The target is a GNAT family N-acetyltransferase from Bacilli.

Target sequence: MSYLKQERENVMVEVYELKNKPDYFERAVQIFWNQWGTEKNFKFYHDCMLHSLNTNSELPSFYIAIENESIIGTYALLRNDLISRQDIFPWLACLYVSPEQRGRKIGSQLMKHALQETEKKGHSKLYLCTSLNGYYEKYGWIHITNAFIFTGDETKVYEASTLN

Starting minibinder: MSEEKKKIRIQVPITFQLKDGGTLEVYFNFTFPKDEDPEEIESFVRSKLNKTVRALSSAGLIDLSYLDRERLFRYLLKAVSEELEKALNQ

The two are predicted to dock like this:
């Protein structure tokens, strides 16, 4: 007995560049700051994201996944995520998935969207850094080197091709 | 070979220094399917850390200004990564 038809397909979430959804700006800033910010740096997140809304520069760019008028995920494409390798870009950073959305493969959809957006911006490679071992290799990322984050700790640098 | 989507359960203890000089040991519990996306692993570990330390701060038990959350996140993620690697290798 073969069951090839999915009873429930993974629903593709709608992902938008923040500059195309300005009504979500304040909520997006709050999510980014809540995940990565400190009590002292809200203005940094607000100012950085504000100046991405009306720029001719292709980076930084901030993205939100929206479902039922709620932000359920985020990511950013940056020139640098405070990593010692200032010579390579762009960087996939600030990927967030709402805890209530676990099991929907939203993280996978965001990574795929980021690769597509990076290609559209004219880049053949996308970078990330992590201390997670052994996982990104299974998703087509290559550990190319180690580097150092701003606070001095060592991190792994991964590269993915944006070309299909 | 029909590998079920089994879930891996991970518990990581962290000891917090309380404002009054005592300590509190908190057990962080994580459950991930074996094939979870790596970015979702990182996002959920960070979200749970943030929720927990904010709750402790709101209760007056710790002061967030003295807490190095990024180092705690990296410690948690390293512990989670080690347990996930063990489970992946069977």
């Amino acid at each position: 007995m073969s069951y090839l038809k999915q009873e429930r397909e993974n629903v593709m979430v709608e992902v938008y560049e923040l500059k195309n959804k300005p009504d979500y700006f304040e909520r997006a800033v709050q999510i980014f700051w809540n995940q990565w910010g400190t009590e002292k740096n809200f203005k940094f997140y607000h100012d950085c994201m504000l100046h991405s809304l009306n720029t001719n520069s292709e980076l930084p760019s901030f993205y939100i996944a929206i479902e039922n008028e709620s932000i359920i995920g985020t990511y950013a494409l940056l020139r640098n995520d405070l990593i010692s390798r200032q010579d390579i870009f762009p960087w996939l950073a600030c990927l967030y998935v709402s805890p209530e959305q676990r099991g929907r493969k939203i993280g996978s959809q965001l990574m795929k969207h980021a690769l597509q957006e990076t290609e559209k911006k004219g880049h053949s490679k996308l970078y990330l850094c992590t201390s997670l071992n052994g996982y990104y290799e299974k998703y087509g990322w290559i550990h190319i080197t180690n580097a150092f984050i701003f606070t001095g700790d060592e991190t792994k640098v991964y590269e993915a091709s944006t070309l299909n | 070979m029909s590998e079920e989507k089994k879930k891996i359960r991970i518990q990581v203890p962290i000891t917090f220094q309380l404002k009054d000089g005592g300590t509190l040991e908190v057990y962080f519990n994580f459950t991930f399917p074996k094939d979870e996306d790596p970015e979702e692993i990182e996002s959920f570990v960070r979200s749970k850390l943030n929720k927990t330390v904010r709750a402790l701060s709101s209760a007056g038990l710790i002061d967030l200004s003295y807490l190095d959350r990024e180092r705690l996140f990296r410690y948690l993620l390293k512990a989670v990564s080690e347990e996930l690697e063990k489970a992946l290798n069977q």

All structures and effects on binding described here were predicted by computer, not measured.

The first design made the swaps E40D, Y66P and K78R in the starting binder, the initial reference. Only E40 had steady contacts, touching the target's V97 and hydrogen-bonding to its I106 and G107 backbone. Modelling suggested that the swaps hindered recognition of the target. The shorter D40 shifted to the target's R102 and G103, while P66 met its T38 and R78 its E154. Proline may have strained the binder's second helix.

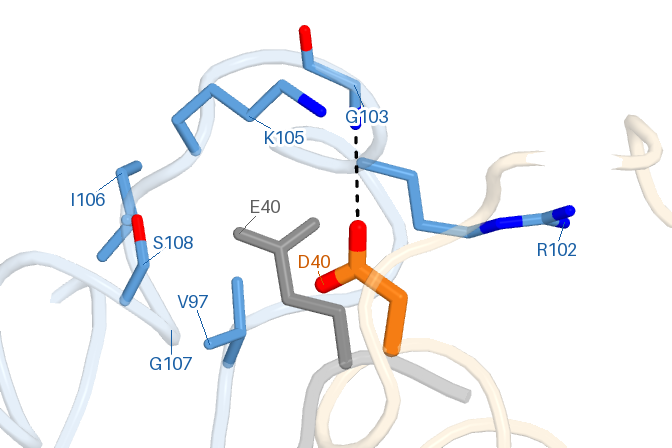
E40D, with the old side chain gray, the new orange, and target residues including R102 and G107 blue. Throughout, dashed lines are the polar contacts of just the one model drawn; the text goes by what most predictions agree on, which may be fewer bonds.

The next design paired D37E with F44S. The binder's loop residue D37 had hydrogen-bonded to target S108, and F44, in the first helix, had rested against target V97, P99 and R102. Predicted binding was worse than the reference's. E37 kept that partner and added target K105 and Y139, whereas S44 only bonded to R102. Neither swap could be blamed alone.

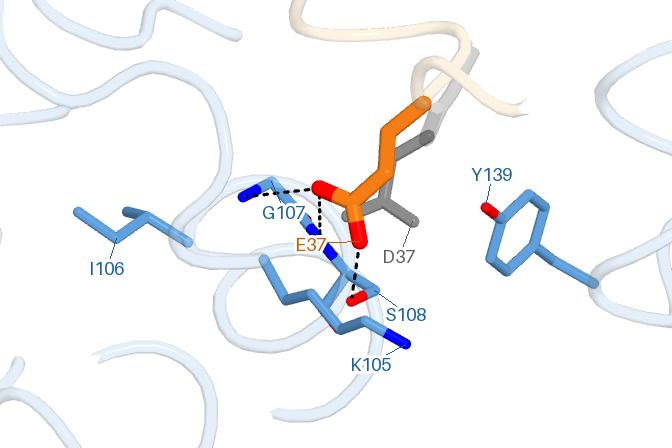
D37E beside target K105, S108 and Y139.

N50E, L64R and E85L followed. N50 had hydrogen-bonded to the target's N34 and Q35, L64 had grazed its E39, and E85 had touched its N133. The swaps greatly weakened predicted binding. No reliable placement of the binder emerged, so contacts could not explain why.

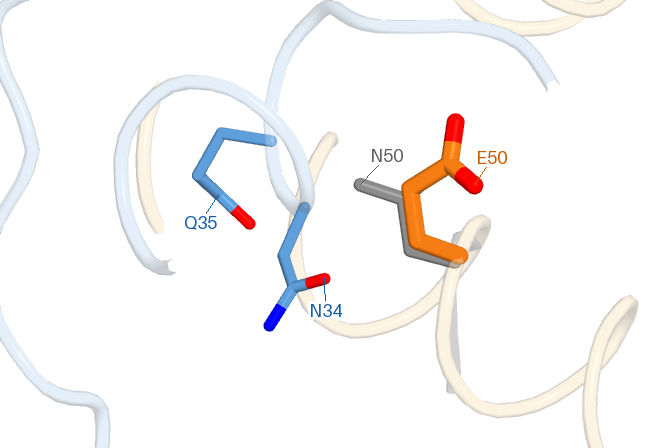
N50E overlaid on the reference pose, near target N34 and Q35.

D37E returned with L64Y, changing the partner of target S108 and a loop residue at the interface's fringe. Carrying both, the binder was expected to be weaker than the reference. E37 again reached target K105 and Y139, and Y64 found no steady partner. Binder N50 lost hydrogen bonds, but the cause remained unclear.

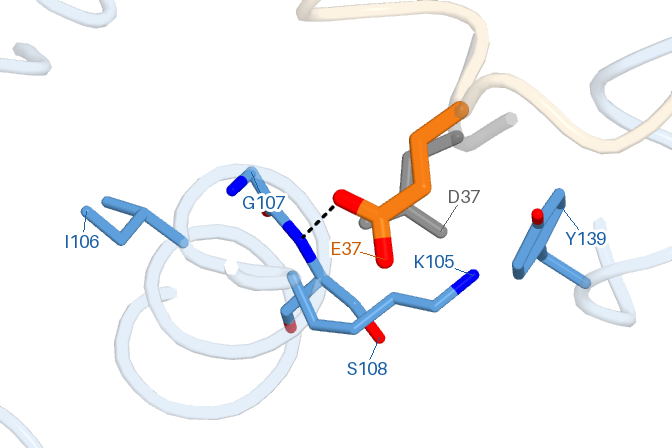
D37E with target K105, G107 and S108.

P38E, I41M and E42D altered the first helix. P38 had nestled among target M111, Y135, Y136 and Y139, I41 had touched target L132 and Y135, and E42 had hydrogen-bonded to target T130 and Y136. Modelled affinity was far lower than the reference's. The complex was uncertain, though a charge replacing proline plausibly suited that aromatic patch poorly.

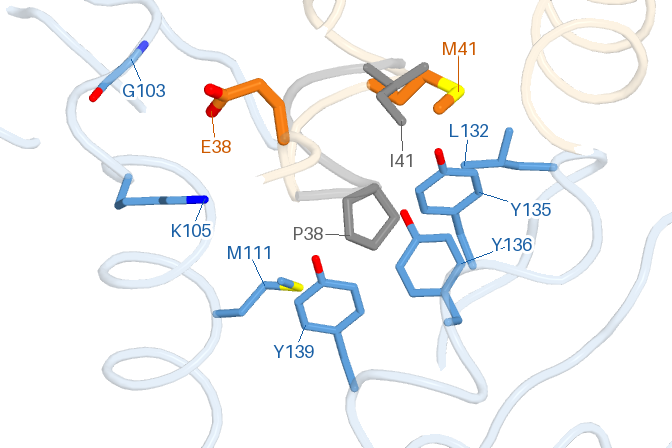
P38E and I41M overlaid on the reference pose, near target L132, Y135 and Y139.

E42R and L77K replaced the acid bonded to target T130 and Y136 and a second-helix leucine lying against target L132. In the prediction, they appeared to impair binding severely. No dependable pose was found; two positive charges may have been unwelcome around the target's nonpolar L132.

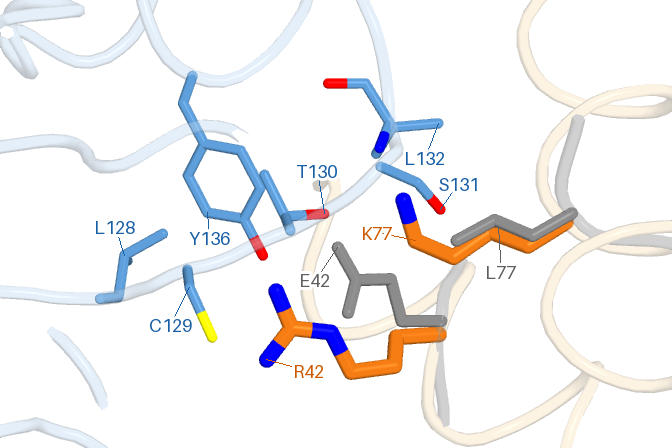
E42R and L77K overlaid on the reference pose, near target T130, L132 and Y136.

Another design combined D37H, E40F and S43M. The old residues had all hydrogen-bonded to target backbone: D37 at S108, E40 at I106 and G107, and S43 at V97. Modelling suggested much poorer recognition. H37 turned to target Y139, while F40 and M43 leaned on the area around target V97. Nonpolar contact probably could not repay the lost hydrogen bonds.

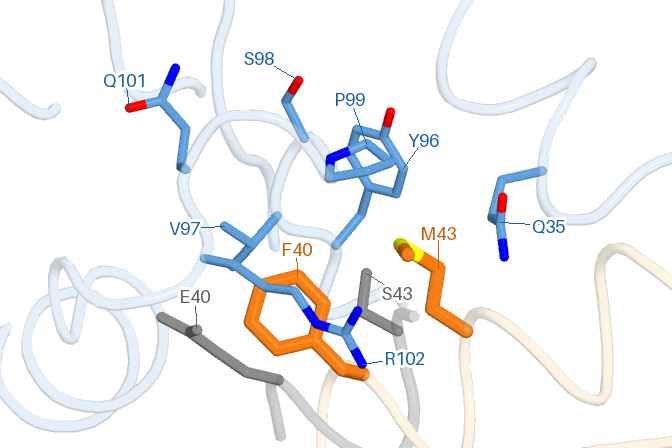
E40F and S43M beside target Y96, V97 and R102.

F32T and L88R changed a strand residue touching target R102 and a second-helix residue touching target Y135. Against the reference, computed binding was judged far worse. T32 hydrogen-bonded to target R102, but R88 sat near target K138, suggesting that repulsion had replaced a useful nonpolar contact.

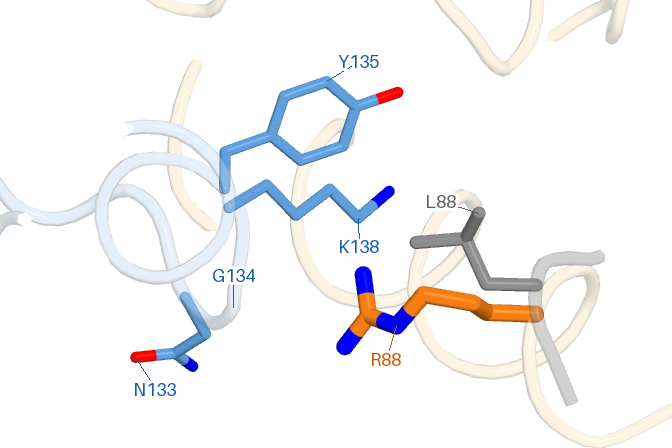
L88R near target Y135 and K138.

Next came E42Q, S43W and L88F. E42 had bonded to the target's T130 and Y136, S43 had fitted against its Y96 and V97, and L88 against its Y135. Together they sharply weakened predicted binding. The binder could not be placed reliably; perhaps tryptophan was too bulky for the serine's site.

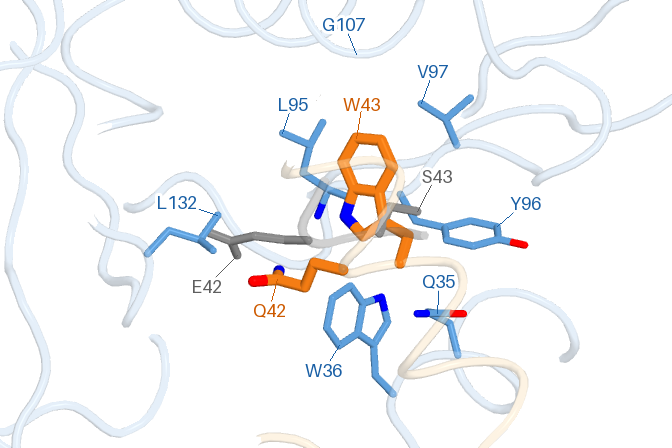
S43W and E42Q near target Y96, V97 and L132.

E36M and R74K changed a loop residue with only glancing contacts and a second-helix arginine that touched target I149, bonded to its E154 and formed a salt bridge with its D153. With these swaps, the binder was expected to be weaker than the reference. M36 met target R102, K74 scarcely reached the target, and binder E42 lost its bond to target Y136. Either loss might have mattered.

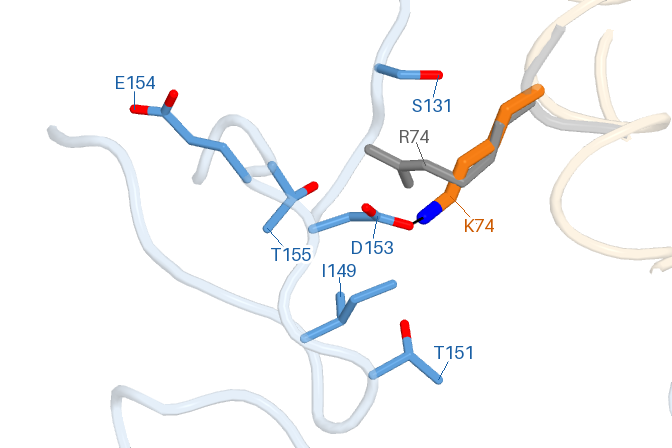
R74K beside target I149, D153 and E154.

F44S was tried with E85N, replacing the ring against target V97, P99 and R102 and the acid against target N133. Computed affinity seemed lower than the reference's. S44 bonded to target R102, and N85 to the backbone of target N133. Binder S43 lost contact with target Y96, a possible contributor.

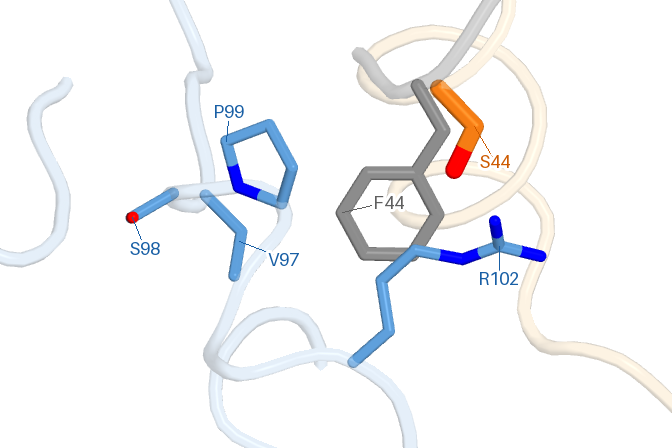
F44S facing target V97, P99 and R102.

D35E and F44Y changed that same ring and a loop aspartate salt-bridged to target K105. They left predicted binding about unchanged, and the starting binder remained the reference. E35 only brushed its partner and Y44 touched just target R102, but binder D37 gained contacts with target K105 and G107, possibly compensating.

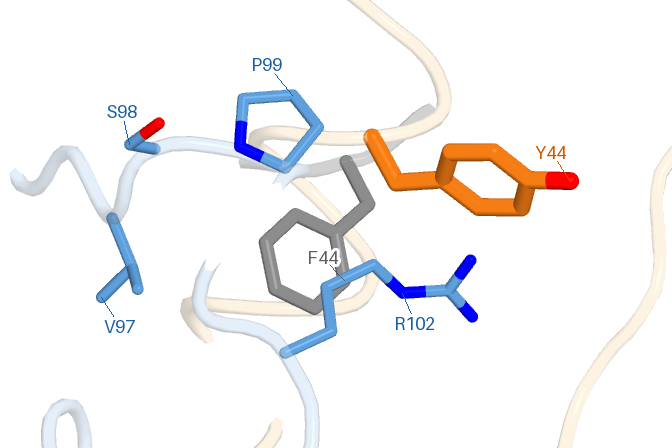
F44Y facing target V97, P99 and R102.

E39A and F44A trimmed two first-helix side chains. Binder E39 had lain against target L95, M111 and Y136, hydrogen-bonding to the last, while F44 had covered target V97, P99 and R102. The pair appeared to improve modelled binding, and this design became the reference. A39 fitted against target L95 and G107, and A44 hardly reached the target. Removing a charge from largely nonpolar surroundings may have helped, although neither swap was tested alone.

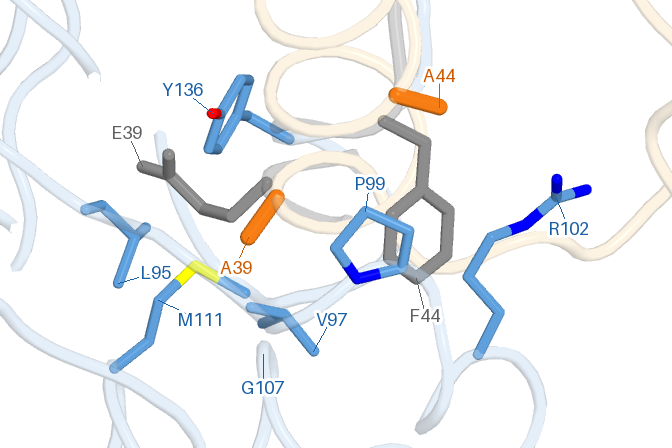
E39A and F44A with target L95, V97, R102 and M111.

E40D, S47D and R74N were made on this new reference. There, E40 had touched target V97 and R102 and bonded to the backbone of its G103, K105 and I106. S47 had bonded to target Q35, and R74 had contacted target I149 and T155. Modelling suggested enhanced recognition, and all three swaps were carried forward. D40 retained target R102 and G103, N74 made little contact, and D47 gained a hydrogen bond to target Y96 and a salt bridge to its R102. That charge pairing was a plausible, though unisolated, source of the gain.

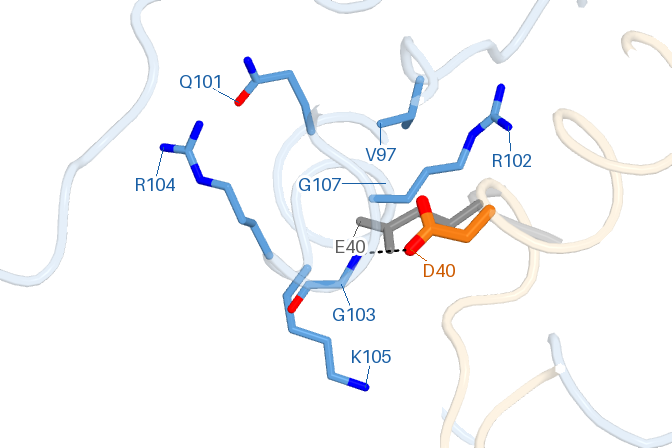
E40D near target R102, G103 and K105.

K48E and L67S changed a first-helix residue without steady contacts and a second-helix leucine resting on target F150. Predicted binding was judged equivalent to that of the reference, which was kept. E48 stayed unengaged and S67 largely let go, while binder Y66 and E70 met target F150, perhaps filling in.

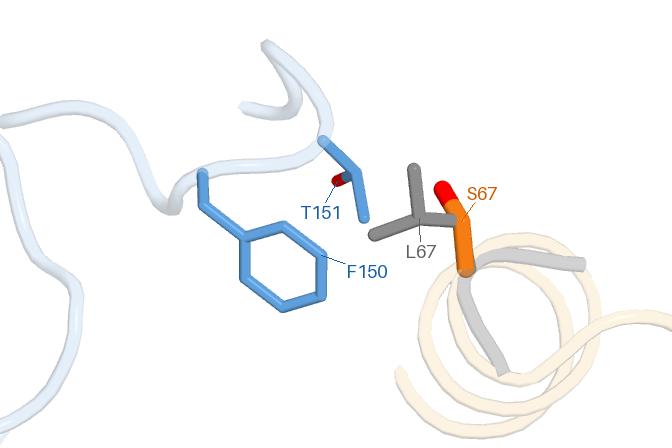
L67S beside target F150 and T151.

L24E and K78R replaced a strand residue with no steady partner and a second-helix lysine grazing target S131. They left computed binding essentially unchanged and were not kept. R78 bonded to the backbone of target E154, apparently to little benefit, and E24 made no lasting contact.

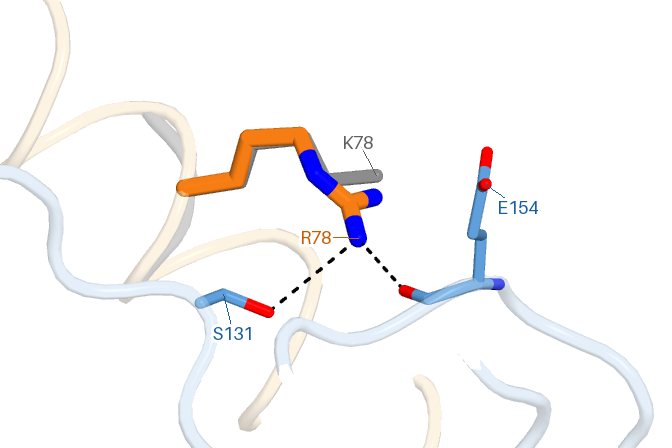
K78R with target S131 and E154.

L67S and K78R were then combined, at the positions touching target F150 and skimming target S131. Carrying both, the binder was expected to be no different from the reference, which stayed. S67 again loosened its contact and R78 again reached target E154, suggesting that both positions were tolerant.

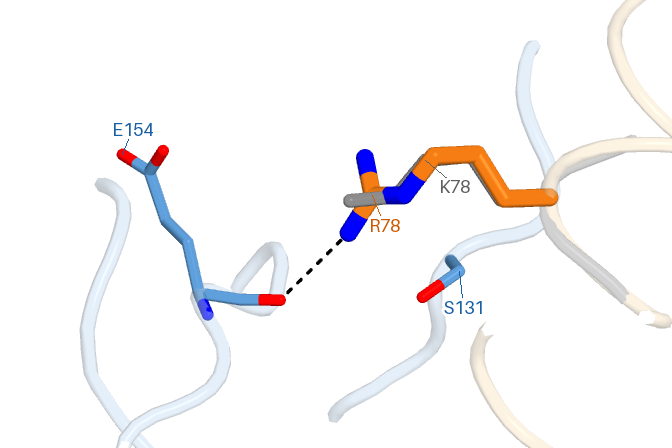
K78R near target S131 and E154.

D37E and E85N altered residues hydrogen-bonded to the target's G107 and S108 and to its N133, respectively. Predicted affinity seemed the same as the reference's, and neither was adopted. Both new residues kept those partners, with E37 adding target K105, which probably explained the tolerance.

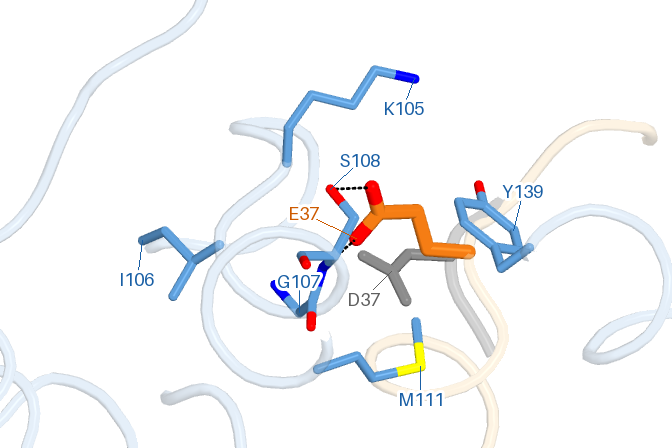
D37E beside target K105, G107 and S108.

The best design carried E39A, E40D, F44A, S47D and R74N, and was predicted to bind far better than the start, with a confidently modelled interface.

Its sequence: MSEEKKKIRIQVPITFQLKDGGTLEVYFNFTFPKDEDPADIESAVRDKLNKTVRALSSAGLIDLSYLDRERLFNYLLKAVSEELEKALNQ

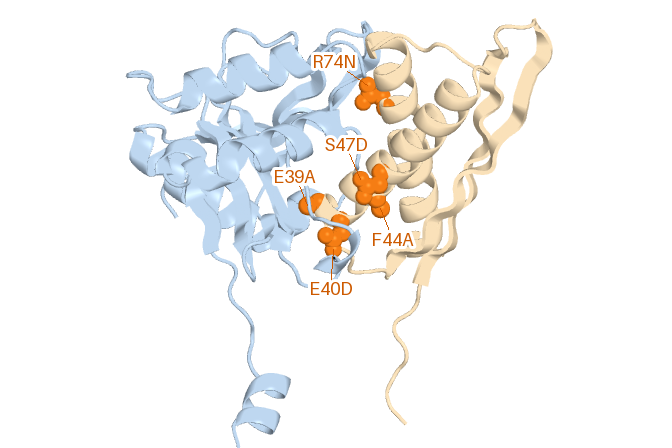
The final complex, with the target pale blue, the binder pale orange and the changed side chains as orange spheres.

Overall, the predictions favored a binder anchored by its first helix. Nonpolar P38 and I41, supported by L77, L84 and L88 from the second helix, covered the target's patch around L132 and Y135. Hydrogen bonds came from an acid at binder position 37 to target G107 and S108, from E42 to target T130 and Y136, from small S43 to target V97, and from N50 to target N34 and Q35. The favored swaps came in groups: alanines at binder positions 39 and 44, then aspartates at 40 and 47 beside target R102, together with N74.

The predictions disfavored designs that put charges at binder positions 38, 77 or 88, added bulk at 40 and 43, or replaced E42, although each of these came with other swaps. Extra contacts at the rim, such as that of binder R78, brought no predicted gain.